The target is acyl-CoA-binding protein homolog.

Target sequence: MVSEQFNAAAEKVKSLTKRPSDDEFLQLYALFKQASVGDNDTAKPGLLDLKGKAKWEAWNKQKGKSSEAAQQEYITFVEGLVAKYA

Starting minibinder sequence: QNLQPLEGESEEAFRARIVSFLEDYYDAGIHLSEEQLRRHARGFSEEQREFMLREAERIARAQ

Structure prediction before any mutation:
């Protein structure tokens, strides 16, 4: 489902000098879900599930994006993290 | 975001932080190797290290 380039980008995250922030992980999550699953078609989590709601909203913002585009944005975002944490 | 216990932190609270740490990577499509997990577990007790490895496997299966 995801490309070899996508997998190579994911490997780079593991080697960063500092751990990505919660917001940076949320962006990676959203693009990964859009790339691997497609549009968010799930019910919104309850108000008490703050982490689940944040993930749901982040994924929902990617709606309409093709798998290929989401993979490319994931790769580009990781390149930005590499530059930020080099 | 250090995986070392915080001062005064209970074992239960530390284990919860281990799980949250693992979930961040796995949710984003990033699977840590056993070598990488052991690297993050430097300074853990054997029980804590085994907990982390078991949880990583559980989270990976739940994908």
């Amino acid at each position: 489902m995801v490309s070899e380039q996508f997998n190579a980008a994911a490997e780079k995250v593991k080697s960063l000098t500092k751990r990505p922030s919660d917001d940076e992980f949320l962006q990676l999550y959203a693009l990964f879900k859009q790339a691997s699953v497609g549009d968010n078609d799930t019910a919104k989590p309850g108000l008490l599930d703050l982490k689940g709601k944040a993930k749901w909203e982040a994924w929902n913002k990617q709606k309409g994006k093709s798998s290929e585009a989401a993979q490319q944005e994931y790769i580009t975002f990781v390149e930005g993290l590499v530059a930020k944490y080099a | 975001q250090n995986l070392q216990p915080l001062e005064g932190e209970s074992e239960e609270a530390f284990r919860a932080r281990i799980v949250s740490f693992l979930e961040d990577y796995y949710d984003a499509g990033i699977h840590l190797s056993e070598e990488q997990l052991r690297r993050h577990a430097r300074g853990f007790s054997e029980e804590q290290r085994e907990f982390m490895l078991r949880e990583a496997e559980r989270i990976a299966r739940a994908q």

Every structure and binding outcome described here is a prediction, with no experimental measurement behind it.

The first step combines p.Ser20Asp and p.Ile30Gln in the binder, and the calculation strongly disfavors the pair relative to the starting design, which remains the parent. In the parent, Ser20 of helix 1 only grazes target Arg19 and Lys51, whereas Ile30, in the following loop, rests against target Ala10, Val13 and Lys14. The variant cannot be placed reliably on the target. A polar amide probably suits this nonpolar patch poorly, although the effects of the two mutations cannot be separated.

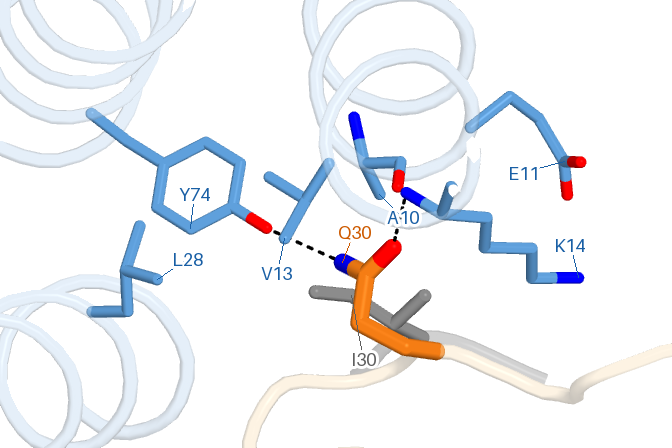
The p.Ile30Gln site, with the old side chain in gray, the new one in orange, and target residues including Ala10, Val13 and Lys14 in blue. These views use one predicted model apiece and draw its polar contacts as dashes; only those that persist from model to model count as bonds in the text.

The next step, p.Leu32Ile with p.Gln36Ile, underperforms in silico. The parent's loop residue Leu32 and helix 2 residue Gln36 both lie against target Lys14, and Gln36 also forms a hydrogen bond to it. No dependable binding mode emerges for the variant. Isoleucine lacks the glutamine amide and branches closer to the backbone than either original residue, so lost hydrogen bonding or altered shape could be responsible.

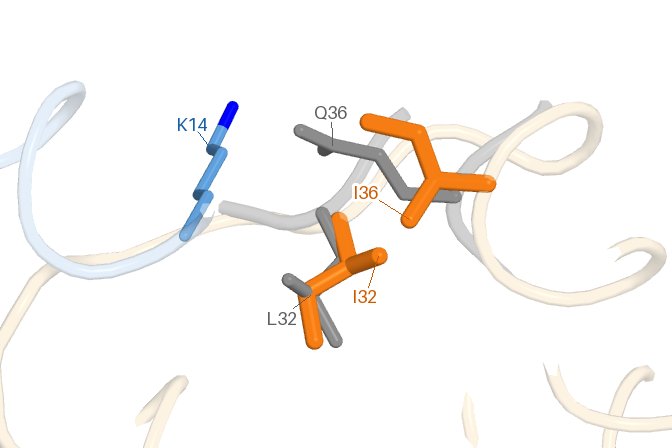
Binder mutations p.Leu32Ile and p.Gln36Ile beside target Lys14.

On its own, p.Gln36Trp is favored by the calculation, and the variant becomes the parent. The binder gives up the glutamine's hydrogen bond to target Lys14 but keeps its packing against that residue. Lysine carries its charge at the end of a run of methylene groups, and a broad indole ring can cover such a chain well, which plausibly explains the gain.

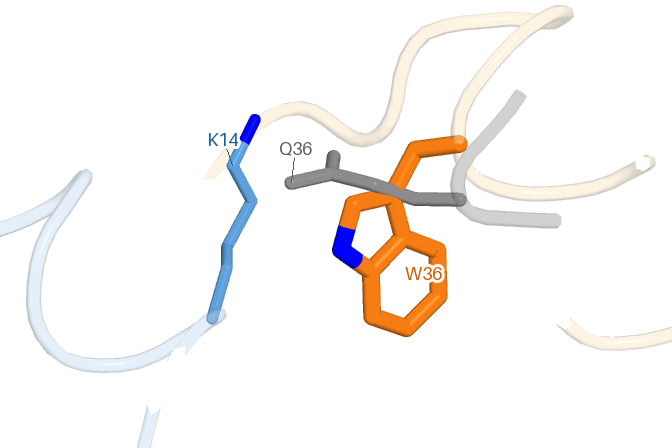
Binder mutation p.Gln36Trp beside target Lys14.

In helix 1, p.Ala28Leu is computed to be unfavorable. The parent's Ala28 sits against target Phe25 and Leu28, with its backbone hydrogen-bonded to target Tyr74. The new leucine also reaches target Tyr29 and Phe32, but the bond to Tyr74 disappears. Hydrogen bonds gained elsewhere, from the binder's Ser20 backbone to target Lys51 and from its Trp36 to the backbone of target Lys14, do not make up the difference. The larger side chain may keep the helix from seating closely.

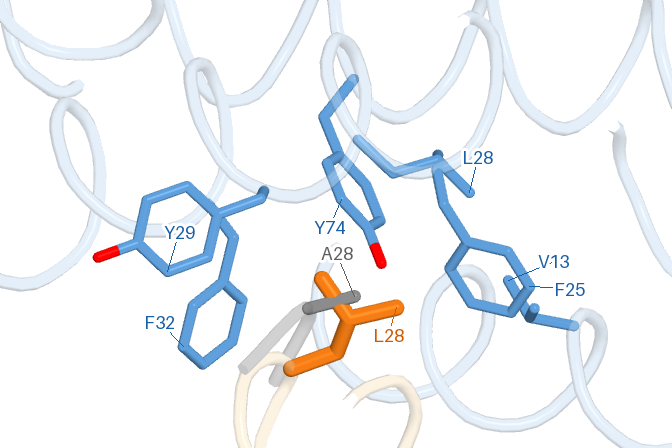
Binder mutation p.Ala28Leu among target Phe25, Leu28, Tyr29, Phe32 and Tyr74.

The loop mutation p.His31Trp underperforms in silico by a wide margin. Histidine and tryptophan make the same hydrogen bond, through the binder's backbone, to target Lys14, so the contacts do not explain the result. An effect of the bulky indole on the shape of the loop is possible but conjectural.

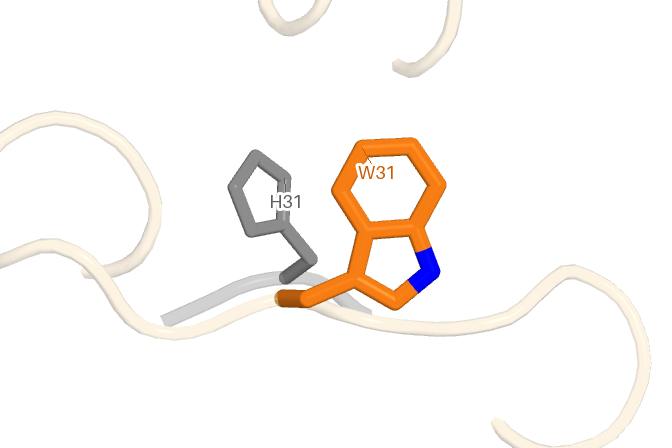
The old and new binder side chains at the p.His31Trp site.

Together, p.Asp24Ala and p.Ile30Met are strongly disfavored by the calculation. In helix 1 of the parent, Asp24 forms salt bridges with target Arg19 and Lys51 and touches target Phe25, though it also lies near the like charge of target Asp22. Alanine removes the attraction along with the repulsion, while methionine puts a longer, flexible chain where Ile30 meets target Ala10, Val13 and Lys14. Either change could explain why the variant has no well-defined position on the target.

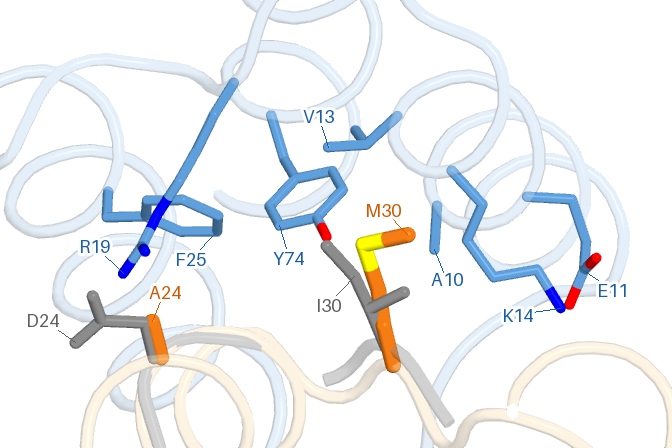
Binder mutations p.Asp24Ala and p.Ile30Met overlaid on the parent's pose, near target Ala10, Val13, Lys14, Arg19 and Phe25.

A step pairing p.Gln1Leu with p.Ile30Trp is computed to be highly unfavorable. At the binder's N terminus, Gln1 hydrogen-bonds to the backbone of target Val13 and Lys14; leucine loses these bonds and leans on target Arg19 instead. Trp30 retains contact with target Lys14 but not with Ala10 or Val13. Elsewhere, binder Tyr25 picks up target Val13, binder Leu32 leaves Lys14, and binder Asp24 is no longer close to target Asp22. The rearrangement suggests that the indole is too large for the site, though the terminal mutation may contribute.

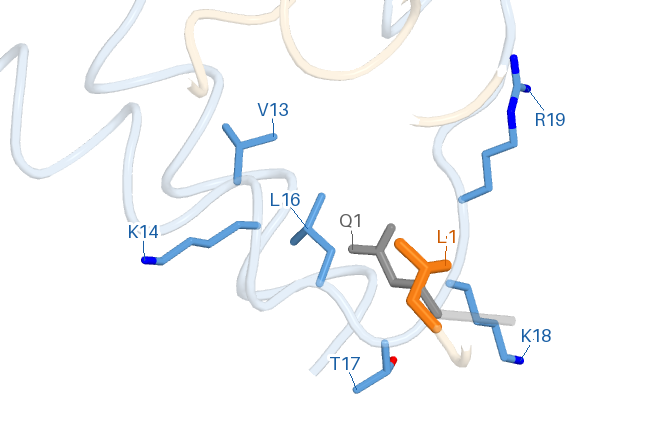
Binder mutation p.Gln1Leu near target Val13, Lys14, Leu16 and Arg19.

With p.Tyr25Ile and p.Asp27Leu, both in helix 1, the design greatly underperforms its parent in silico. The parent's Tyr25 lies against target Phe25, and its Asp27 touches target Tyr29 while forming a salt bridge with target Lys55. The variant yields no trustworthy model of the complex. Aliphatic side chains can reproduce neither a contact between aromatic rings nor a charge pair, and either loss may matter.

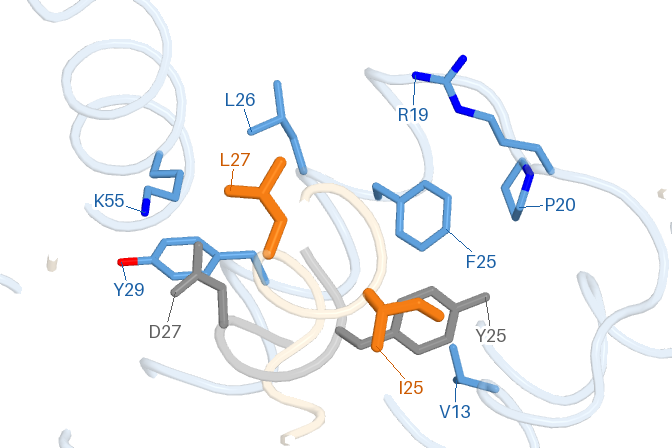
Binder mutations p.Tyr25Ile and p.Asp27Leu with target residues including Phe25, Tyr29 and Lys55.

The single mutation p.Asp27Phe is heavily disfavored by the calculation. A phenyl ring might in principle stack on target Tyr29, but it cannot pair with the charge of target Lys55, and the binder's placement again becomes uncertain. This step isolates position 27 and, in keeping with the leucine variant, suggests that a carboxylate is worth more here than added hydrophobic surface.

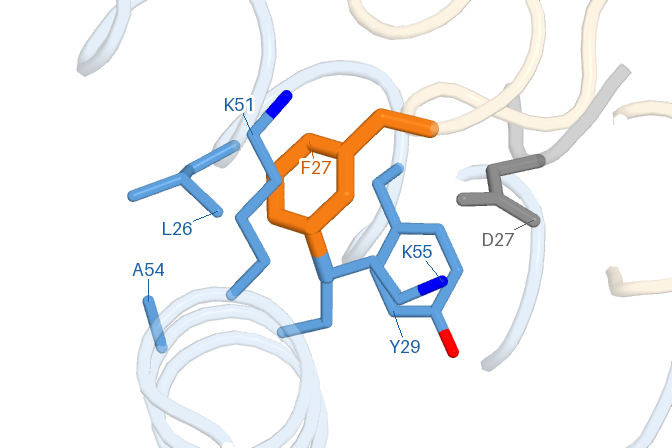
Binder mutation p.Asp27Phe near target Leu26, Tyr29, Lys51 and Lys55.

The combination of p.Gln1Tyr and p.Ser20Asp is computed to be unfavorable. Binder Tyr1 keeps the hydrogen bond to the backbone of target Val13, loses the one to Lys14, and settles against target Lys18 and Arg19. Binder Asp20 turns the serine's glancing contact into a salt bridge with target Lys51. These apparently useful contacts do not readily account for the outcome. Since binder Asp24 already engages Lys51, another acid nearby may add little while being costly to desolvate.

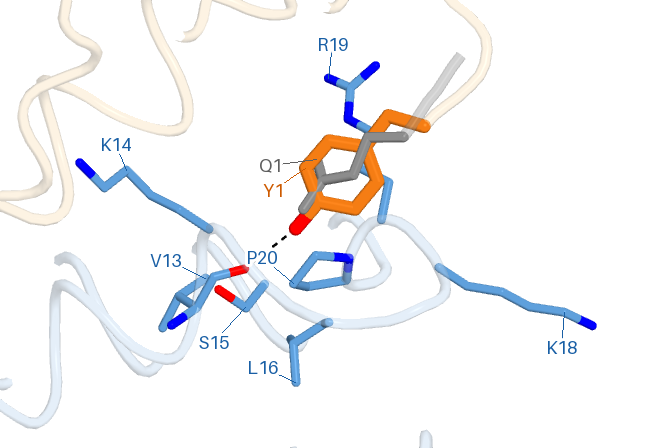
Binder mutation p.Gln1Tyr near target Val13, Lys14, Lys18 and Arg19.

Introducing p.Trp36Ala with p.Glu57Ala gives a variant that underperforms severely in silico. A methyl group cannot replace the indole's coverage of target Lys14, and no convincing bound arrangement is found. Binder Glu57, in helix 3, has no persistent contact with the target. Loss of the tryptophan is therefore the likelier cause, although an effect of Ala57 on the binder's own fold or charge is not excluded.

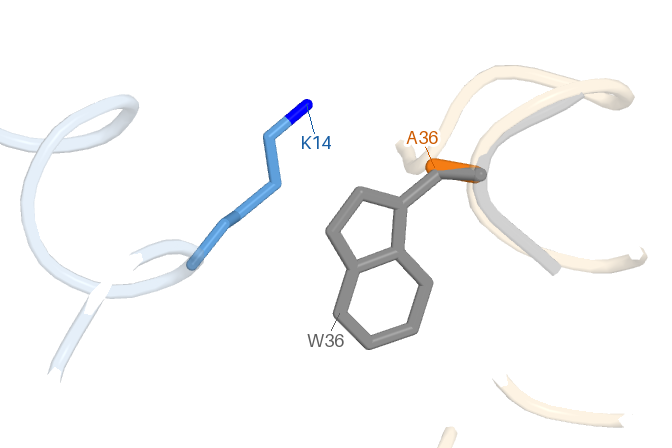
Binder mutation p.Trp36Ala overlaid on the parent's pose, beside target Lys14.

Next come p.Ser20Thr and p.Ile30Leu, which the calculation strongly disfavors. Both are chemically conservative, yet the variant cannot be positioned with any certainty. The parent's Ser20 merely brushes target Arg19 and Lys51, so suspicion falls on the fit of residue 30 against target Ala10, Val13 and Lys14. Leucine matches isoleucine in size but branches one carbon farther out, which may spoil that fit. A contribution from the threonine remains possible.

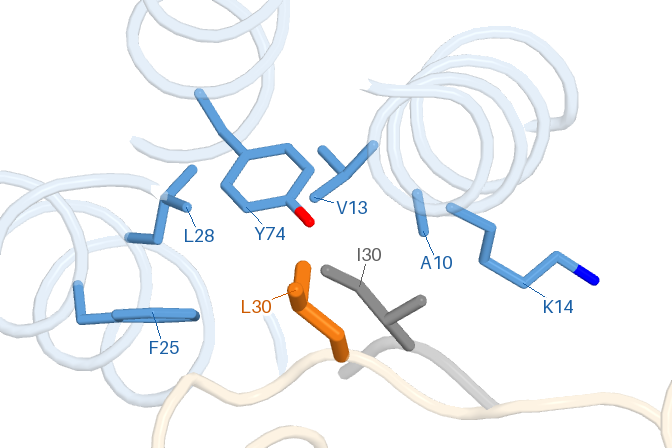
Binder mutation p.Ile30Leu with target residues including Ala10, Val13 and Lys14.

The mutation p.Ala28Met, joined by the reversion p.Trp36Gln, is computed to be very unfavorable. Like leucine before it, binder Met28 extends beyond target Phe25 and Leu28 to Tyr29 and Phe32, and forfeits the backbone hydrogen bond to target Tyr74. Binder Gln36 still touches target Lys14. Binder Asp24 gains a salt bridge with target Lys55 and escapes target Asp22, but binder Ile30 loses target Ala10. Earlier single mutations suggest that both crowding at position 28 and removal of the indole carry a cost.

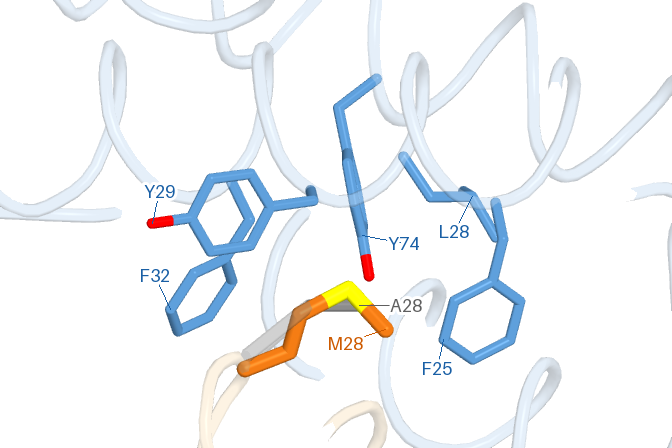
Binder mutation p.Ala28Met among target Phe25, Leu28, Tyr29, Phe32 and Tyr74.

Taken alone, p.Ile30Val is computed to be roughly neutral, and the parent keeps its isoleucine. Valine preserves the contacts with target Ala10, Val13 and Lys14, and binder Tyr25 now touches Val13 as well. Unlike glutamine, methionine, tryptophan and leucine, valine shares isoleucine's branch at the β carbon. A compact, β-branched hydrophobic residue thus seems to suit this patch, with the caveat that each of the other replacements comes with a second mutation.

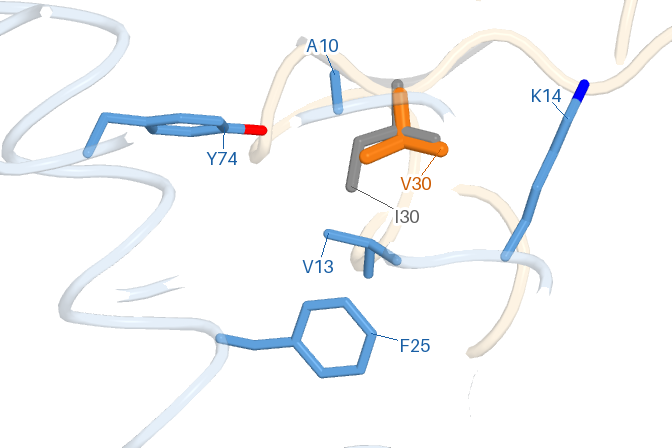
Binder mutation p.Ile30Val near target Ala10, Val13, Lys14, Phe25 and Tyr74.

A variant carrying the loop mutations p.His31Phe and p.Arg42Pro outperforms the parent in silico, and both are carried forward. Binder Phe31 keeps the backbone hydrogen bond to target Lys14, and residue 42 makes no lasting target contact before or after. The new contacts arise elsewhere: binder Asp24 lies against target Arg19, and binder Trp36 hydrogen-bonds to the backbone of Lys14. Proline may stiffen its loop, or phenylalanine may be accommodated where the larger tryptophan is not, but neither mutation can be credited alone.

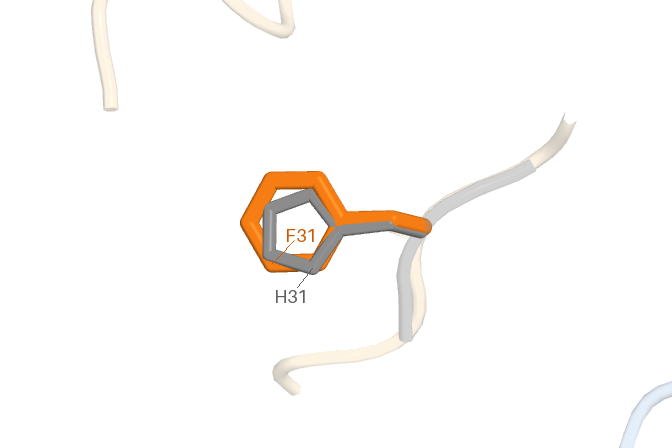
The old and new binder side chains at the p.His31Phe site.

The pair p.Phe21Trp and p.Arg49Leu is favored by the calculation, and both are retained. In helix 1, Trp21 rests on target Arg19 as the phenylalanine does in the parent, while residue 49 in helix 3 has no sustained target contact in either form. Binder Gln1 gains a hydrogen bond to the backbone of target Leu16, and binder Asp24 loses its packing against Arg19 but keeps the salt bridge. An indole generally makes a better cation–π partner for arginine than a phenyl ring, though Leu49 could also act through the binder's fold.

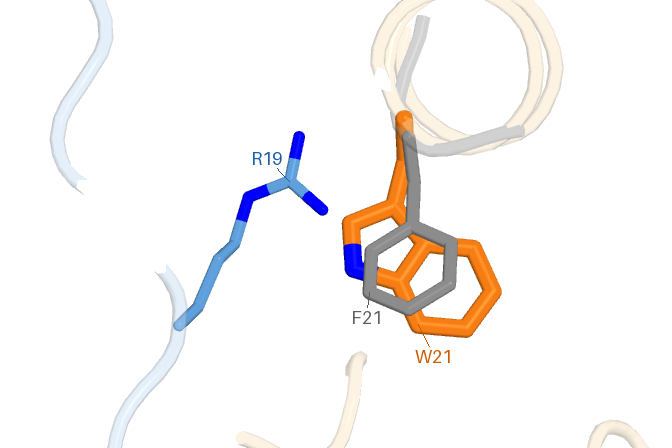
Binder mutation p.Phe21Trp beside target Arg19.

This variant is the best design overall. It carries p.Phe21Trp, p.His31Phe, p.Gln36Trp, p.Arg42Pro and p.Arg49Leu, far outperforms the starting design in silico, and has a confidently predicted interface.

Final sequence: QNLQPLEGESEEAFRARIVSWLEDYYDAGIFLSEEWLRRHAPGFSEEQLEFMLREAERIARAQ

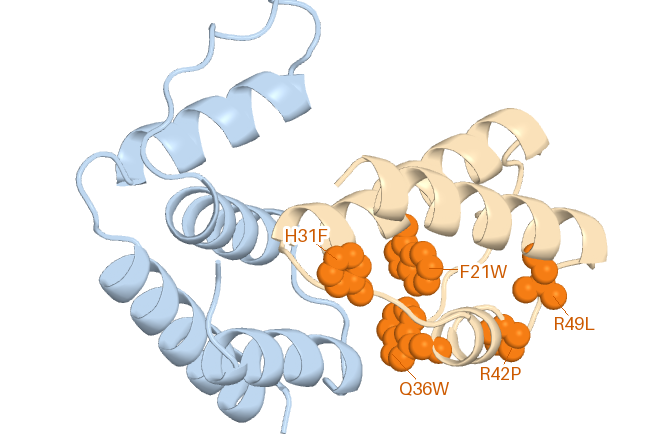
The whole final complex, with the target in pale blue, the binder in pale orange, and side chains that differ from the start as orange spheres.

Against this target, the predictions favor a first helix that combines acidic and aromatic side chains. Binder Asp24 pairs with target Arg19 and Lys51, and binder Asp27 with target Lys55, while the rings of binder Trp21 and Tyr25 meet target Arg19 and Phe25, respectively. Position 28 is best kept small, apparently so that its backbone can reach target Tyr74.

Beyond that helix, the favored designs surround target Lys14. They place isoleucine or valine at position 30, where it also covers target Ala10 and Val13, and they engage the lysine through the backbone of residue 31, a leucine at 32 and a tryptophan at 36.

The predictions argue against hydrophobic replacements for binder Asp27, larger residues at 28 and tryptophan at 31. On the less direct evidence of paired mutations, they also discourage removing the acid at 24 or the ring at 25, shrinking residue 36 to alanine, and abandoning β branching at 30. Extra contacts alone are a poor guide, since several variants that gain them are still computed to be unfavorable.